Substitutions in a minibinder against a MORN repeat variant

Target, a MORN repeat variant: MKNELNKIDSIVELTNRTEKNYSEGIAEGPIVYKSIFRKNGGWEAYYLYQQQNDNPPLRIKYNEAGYKTYQKFEFYYQNGELIFAKLNVDFYRGKRKNKPIEKKYYFKNSKLISDSKPELENYGTEYIKRTEKTVRKMIYE

Starting binder: MSRERIIAEVLAAVREETGSPATVVDIRQDGNRYEVDVVLDDGTRLLVIVEDDPDRIVFAIRPRPRAS

Predicted starting complex, target first:
Amino acid sequence: MKNELNKIDSIVELTNRTEKNYSEGIAEGPIVYKSIFRKNGGWEAYYLYQQQNDNPPLRIKYNEAGYKTYQKFEFYYQNGELIFAKLNVDFYRGKRKNKPIEKKYYFKNSKLISDSKPELENYGTEYIKRTEKTVRKMIYE
Amino acid sequence: MSRERIIAEVLAAVREETGSPATVVDIRQDGNRYEVDVVLDDGTRLLVIVEDDPDRIVFAIRPRPRAS
Repeated sequence: MKNELNKIDSIVELTNRTEKNYSEGIAEGPIVYKSIFRKNGGWEAYYLYQQQNDNPPLRIKYNEAGYKTYQKFEFYYQNGELIFAKLNVDFYRGKRKNKPIEKKYYFKNSKLISDSKPELENYGTEYIKRTEKTVRKMIYE
Repeated sequence: MSRERIIAEVLAAVREETGSPATVVDIRQDGNRYEVDVVLDDGTRLLVIVEDDPDRIVFAIRPRPRAS
């Protein structure tokens, strides 16, 4: 277990350290809420790739400005597979405004092998995998 | 949400993005995801991808890719 997590951390670190060697694509769009009391938001995605149209890329950074939260996602890939995800959630108001959430997800063979905050069930594996799928569909079709 | 409302929201999003009214020429659905082909007054074709979630709609508006 520890060796696998350390190996994944090393790949993530290498991707970030060598990002200047690659190209970066950008996509963005609106988010329209169904309640008239909720201010509309938006999303943006930055995807790091070696060859145009690589799917998946090496890394996706996805930012989502919602009406209550700002969420930052990072998705890292090796050999076409998701190996690591990181989620940061900032709250605009309320008791949690100064208590952001940070959660890390480690994957092997498309299965979760580690979750840094399993008690945060609202941000579980289903949530992170669905988000990753949606983002790739928005970027690549 | 109803298909009629999805179409209305797509046309509003396209109007906001492009400044142009548009006509829907095709709509495809897979669960909560829609792919909507629209044509602007000048003949420009766009693909609008819609994710219809319980509380919100997420849009991506793209040029229509060429068949190749």

All structures and changes in binding described here were predicted by computation, and none was measured.

The first candidate, A13→Q, was predicted to bind more tightly than the starting binder. Alanine at this position in the binder's helix had made no steady contact, whereas glutamine reached target P30 and packed against it, probably adding a little buried surface. Binder I57 also came to rest against target K34. This variant became the parent sequence, the running best against which a new candidate was compared.

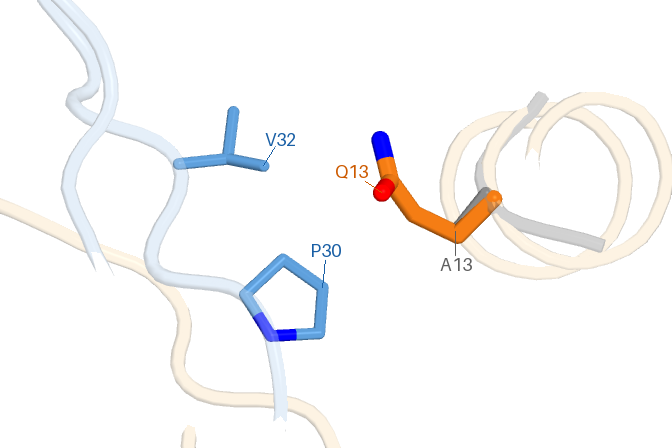
A13→Q near target P30 and V32, with the old side chain in gray, the new one in orange and target residues in blue. Each close-up shows one of several predicted models, with close polar atoms joined by dashes; the text counts only contacts that most of the models share.

With Q13→E/I57→Q, predicted binding deteriorated sharply. E13 only grazed target P30 and V32. Q57, in the binder's fourth strand, kept the backbone pairing with target V32 and the contact with K34, but binder M1 lost its own contact with K34. Both substitutions added polarity near a nonpolar patch, and their effects could not be separated here.

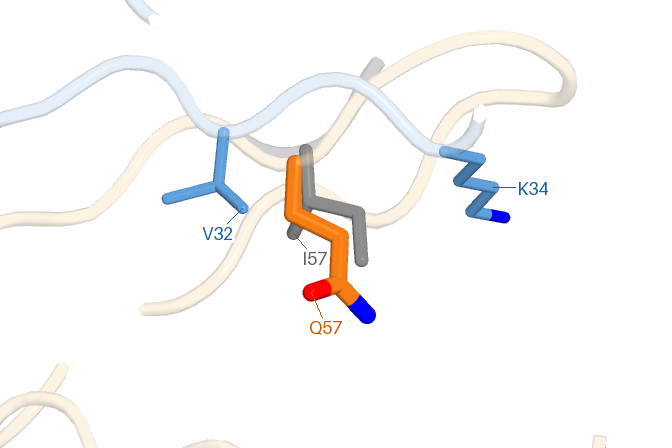
I57→Q with target V32 and K34.

The computed verdict on F59→L was an improvement. Like phenylalanine, leucine in the fourth strand packed against target P30 and V32 and made backbone hydrogen bonds to P30 and W43. The difference lay nearby, where binder E9 and I57 now packed against target V32, with I57 leaving K34. The smaller side chain may have let its neighbors settle around the valine. L59 was carried forward.

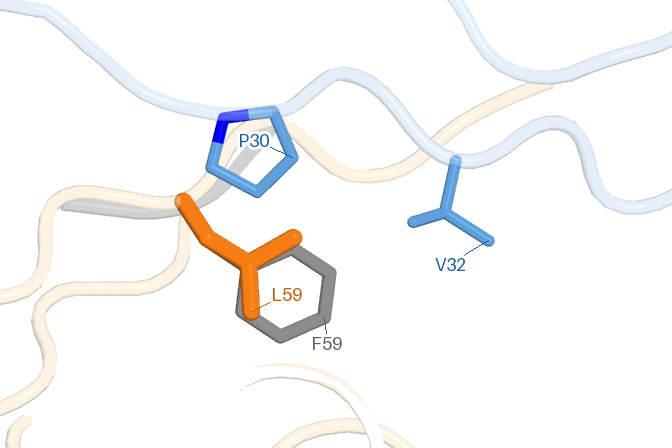
F59→L with target P30 and V32.

The N32→D form was predicted to grip the target about as tightly as the parent sequence. This loop asparagine had only brushed target R130 and K137, and aspartate formed a salt bridge with R130. Binder R5 and P54 also picked up contacts with target K34. These additions brought no clear benefit, perhaps because exposed polar groups are already well satisfied by water, and N32 stayed.

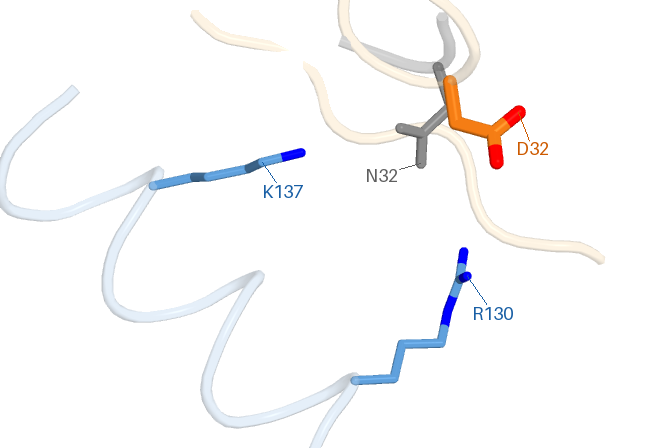
N32→D with target R130 and K137.

Modelling D55→W gave severely impaired binding. The aspartate, in the loop before the fourth strand, had paired its backbone with that of target K34 and formed a salt bridge with R38. Tryptophan made neither interaction and merely lay against K34. The binder shifted, and its M1, E9 and Q13 came away from target K34, V32 and P30, respectively.

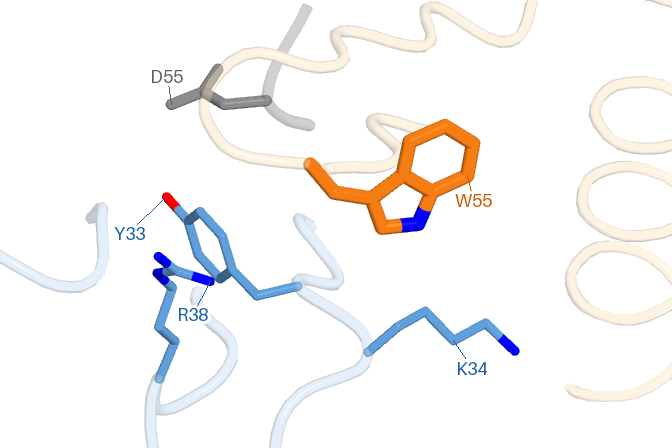
D55→W with target Y33, K34 and R38.

D55→I weakened predicted binding too, though less drastically. The same polar interactions disappeared, leaving packing against target K34, and the binder again moved, bringing its R28 and R33 near the like charges of target K137 and R130. Since a much smaller side chain also displaced the binder, bulk alone seemed an insufficient explanation.

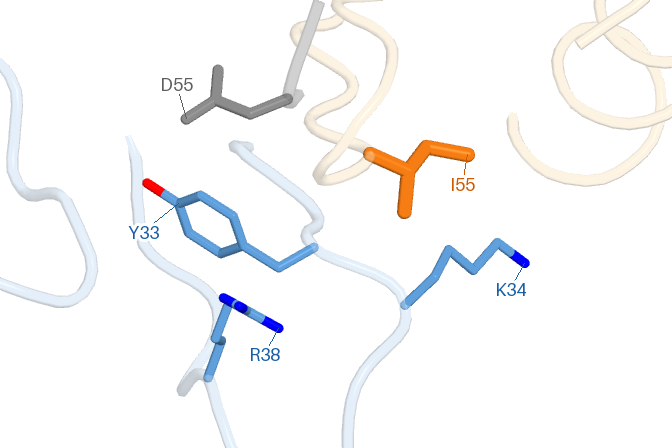
D55→I with target Y33, K34 and R38.

Taken alone, D52→E was expected to bind more tightly than the parent sequence. Aspartate in the third strand already formed a salt bridge with target K34. Glutamate kept it and also packed against the lysine, presumably thanks to its extra methylene. Binder R5 and P54 gained hydrogen bonds to K34 as well, although these had appeared with N32→D to no clear effect. E52 joined the parent sequence.

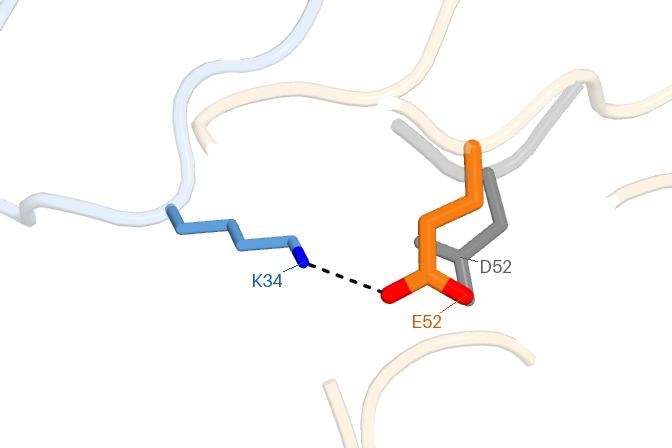
D52→E with target K34.

For E52→P, computed binding fell far below that of the parent sequence. Proline made no steady target contact, giving up both the salt bridge and the packing at K34, and binder R33 lost its hold on target K137 and E141. Proline also lacks a backbone amide hydrogen and may have distorted the strand.

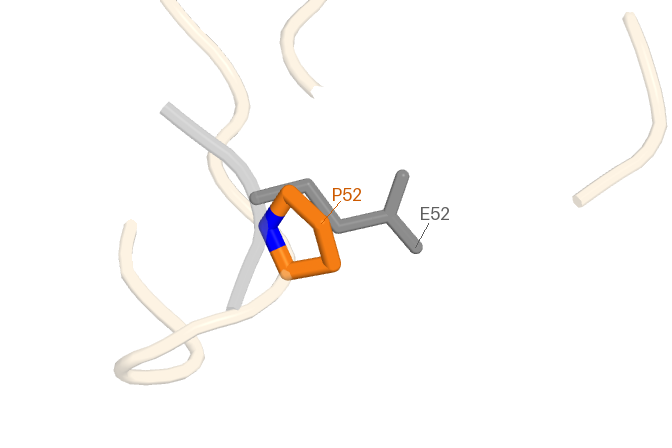
E52→P, with the old binder laid onto the new pose and no target residue close enough to be drawn.

The prediction for R33→T/R62→K was improved binding. In the second strand, R33 had hydrogen-bonded to the backbone of target K137 and E141, while the shorter threonine bonded to K137 alone. In the fourth, K62 kept the arginine's hydrogen bonds to the backbone of target K137, M138 and E141 and added packing against E141. Removing a positive charge beside K137 may have helped, as may the lysine's fit at the end of the target helix, but neither substitution was tested alone. Both were carried forward.

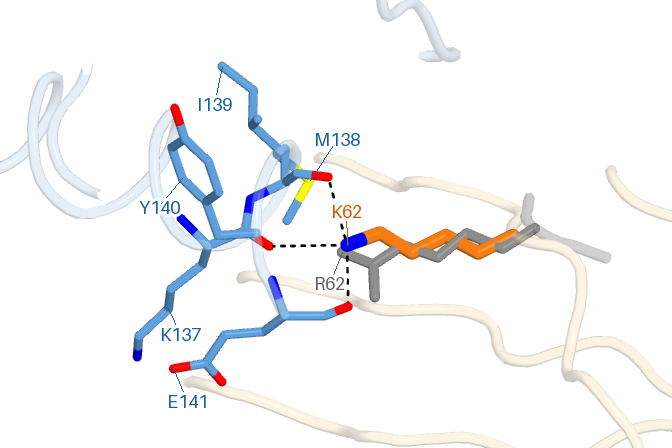
R62→K with target K137, M138, I139, Y140 and E141.

The E9→M/E35→D form was predicted to hold the target less tightly. Methionine in the helix packed against target V32, as glutamate had. In the second strand, D35 traded an unfavorable approach to target E141 for a salt bridge with K137, but binder T33 lost its hydrogen bond and E51 its salt bridge to that lysine. The aspartate may simply have competed for an occupied partner, though a cost from M9 could not be excluded.

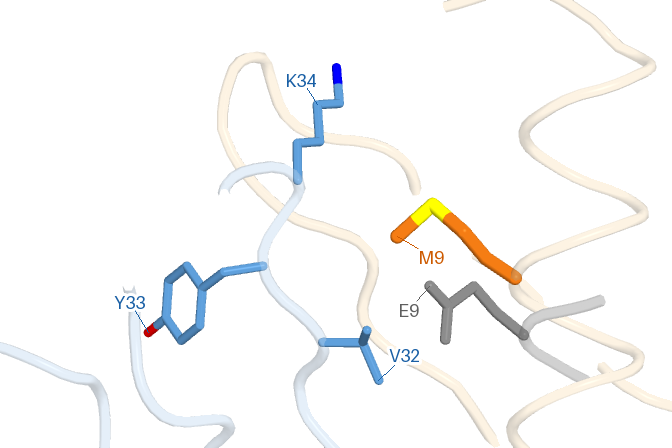
E9→M with target V32, Y33 and K34.

Modelled on its own, I57→Q greatly impaired binding. The backbone pairing with target V32 survived, but side-chain packing against it vanished, and binder V58 lost contact with target T134. A polar amide apparently suited this nonpolar spot poorly, which could also account for much of the earlier loss with Q13→E/I57→Q.

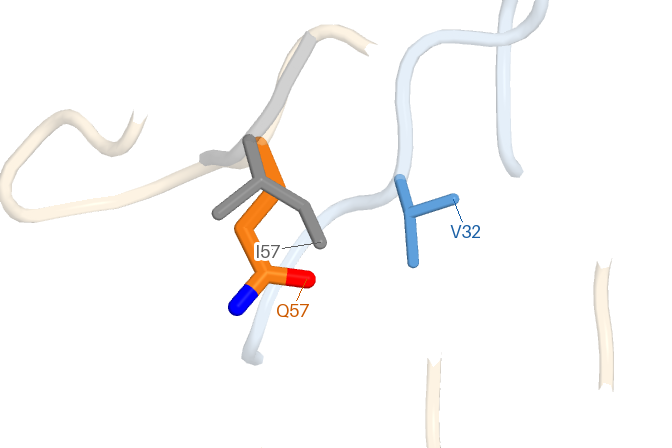
I57→Q with target V32.

R5→Q left predicted binding essentially as it was. The arginine, in the binder's helix, had packed against target K34 and hydrogen-bonded to its backbone, while glutamine made no steady contact. Those interactions evidently contributed little, and the parent sequence was retained.

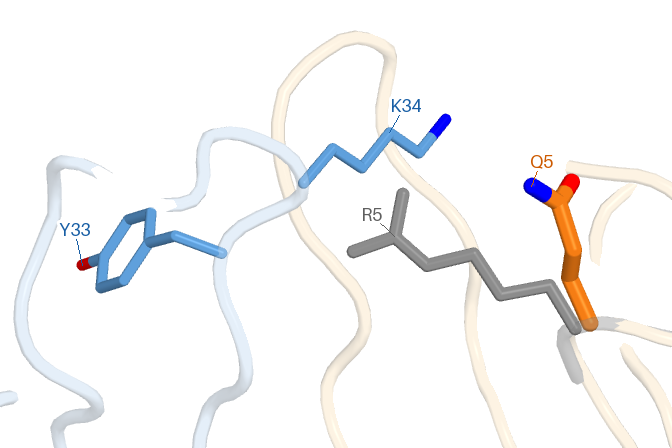
R5→Q with target Y33 and K34.

The D53→E/I57→L variant was likewise expected to bind about as tightly as the parent sequence, and was not adopted. In the third strand, E53 preserved the aspartate's backbone hydrogen bond to target K34 and its salt bridge with R130. L57 kept the backbone pairing with target V32 but lost the packing. Glutamine had lost it too, at far greater cost, so nonpolar character at position 57 may have mattered more than that particular contact, unless E53 compensated.

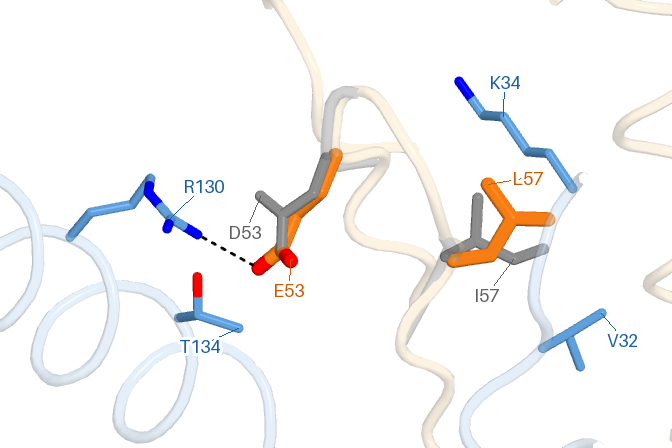
D53→E/I57→L with target V32, K34, R130 and T134.

With D55→Y, predicted binding dropped steeply. Tyrosine packed against target K34 in place of the backbone pairing, and the binder shifted, pulling its M1 and R5 off that lysine. The salt bridge to target R38 was already absent in this parent sequence, so the common thread with tryptophan and isoleucine was the lost backbone pairing. Aspartate probably supported the loop shape that allowed it.

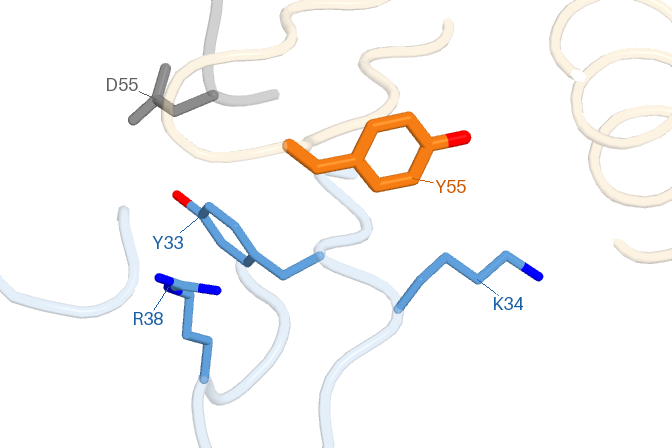
D55→Y with target Y33, K34 and R38.

The computed verdict on Q13→V was little change. Glutamine by now packed against both target P30 and V32, and valine kept only the P30 contact. Together with the gain over alanine, this suggested that reaching the proline counted for more than the amide did. Q13 remained.

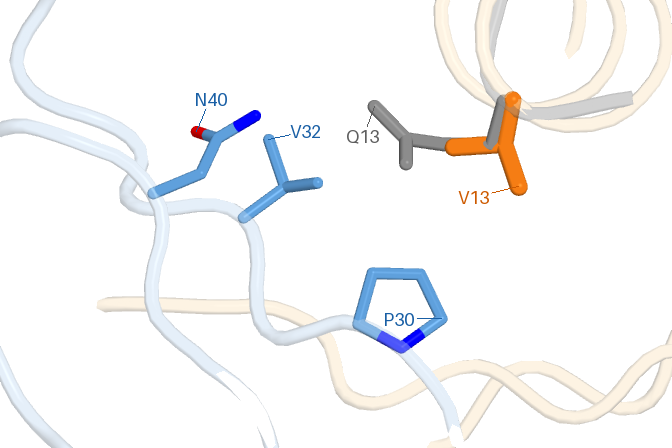
Q13→V with target P30, V32 and N40.

The I57→R/L59→A form was predicted to grip far more weakly. No reliable bound structure emerged, so new contacts could not be read. The original pair had covered target P30 and V32, and introducing a charge while cutting leucine back to a methyl group plausibly dismantled that nonpolar cover.

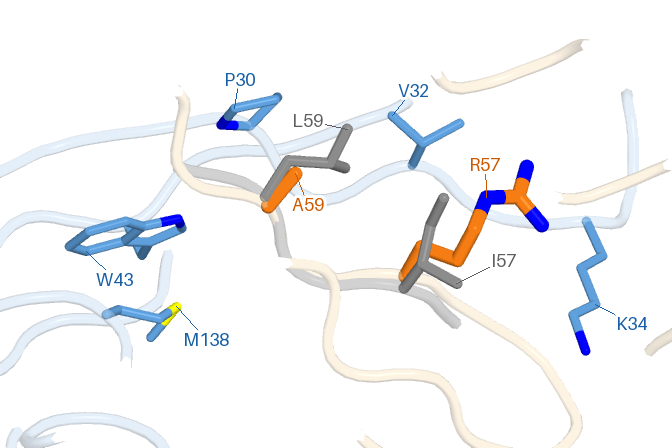
I57→R/L59→A with target P30, V32, K34, W43 and M138.

Modelling R56→L also gave badly impaired binding, again without a trustworthy placement of the binder. At the start of the fourth strand, arginine had lain against target I31 and Y33 and formed a salt bridge with E64. Leucine offers hydrocarbon but neither the reach nor the charge, so that combination was probably important.

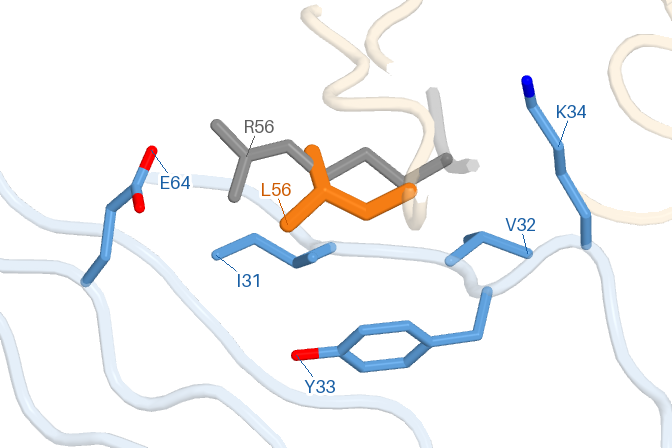
R56→L with target I31, V32, Y33, K34 and E64.

I49→Y/E52→R weakened predicted binding. In the third strand, tyrosine kept the isoleucine's contact with target M138 but exchanged E141 for K137, while binder T33 and E51 lost their polar bonds to K137. R52 retained a backbone hydrogen bond to target R130 but gave up the packing and salt bridge at K34. Charge reversal beside a lysine was a plausible cause, although the tyrosine may have shared the blame.

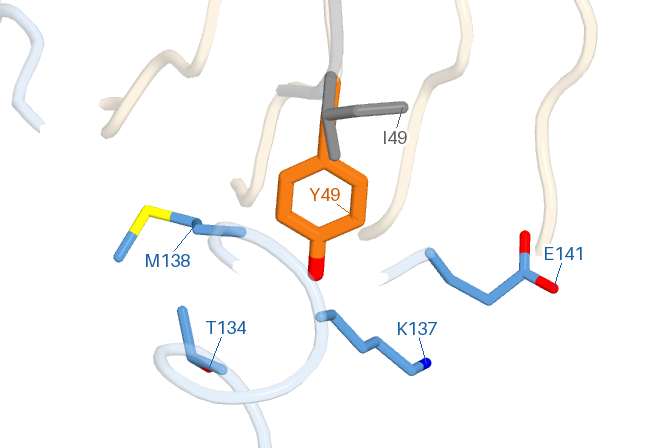
I49→Y with target T134, K137, M138 and E141.

The N32→Q/L59→F variant was expected to bind much less tightly than the parent sequence. Q32 gained a hydrogen bond to target R130, and F59 made the same contacts as leucine, yet binder E9 left target V32 and R5 left K34. This echoed the earlier preference for leucine, but the contacts did not explain so large a drop, and Q32 may have contributed.

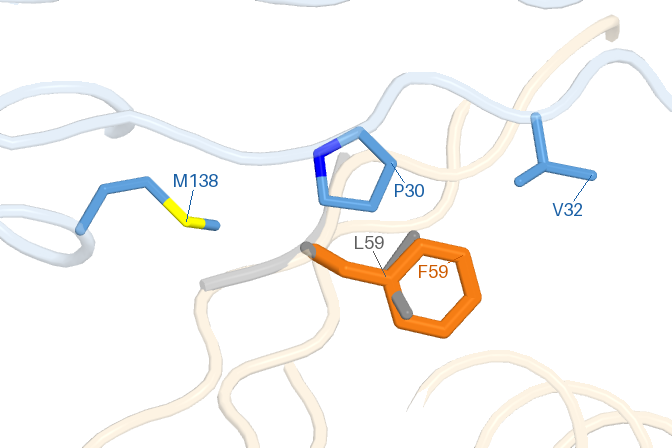
L59→F with target P30, V32 and M138.

The best design overall carried A13→Q/R33→T/D52→E/F59→L/R62→K. It was predicted to bind far better than the starting binder, with a confidently modelled interface.

Final binder: MSRERIIAEVLAQVREETGSPATVVDIRQDGNTYEVDVVLDDGTRLLVIVEEDPDRIVLAIKPRPRAS

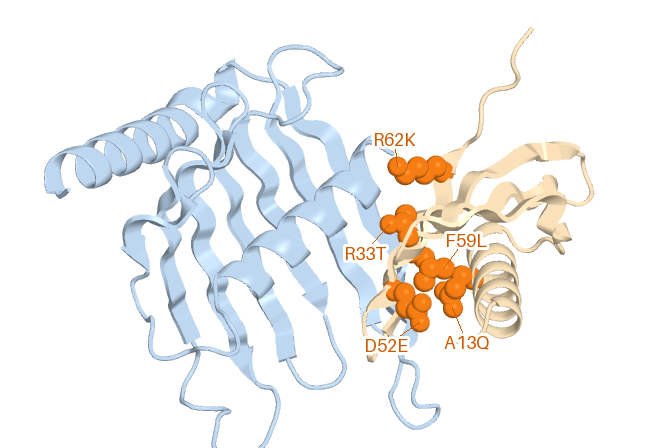
The final complex, with the target in pale blue, the binder in pale orange and side chains that differ from the start as orange spheres.

For this target, the predictions favored a binder whose residues 55 to 59 paired backbone to backbone with target K34, V32 and P30. They favored aspartate at 55, arginine at 56 to span target I31 and Y33 and meet E64, and aliphatic side chains at 57 and 59, with leucine preferred to phenylalanine at 59. Binder V58 and A60 lay against target W43 and M138, though neither was varied. Around this core, the models preferred glutamate at 52 for target K34 and a side chain at 13 large enough to reach P30. Threonine at 33 with lysine at 62 suited the end of the target helix, while acidic residues at 51 and 53 met its positive charges. The changes to avoid were large hydrophobic residues at 55, loss of the arginine at 56, polar side chains at 57, and proline or probably positive charge at 52. Extra peripheral polar contacts, such as those from position 32, offered no clear predicted gain.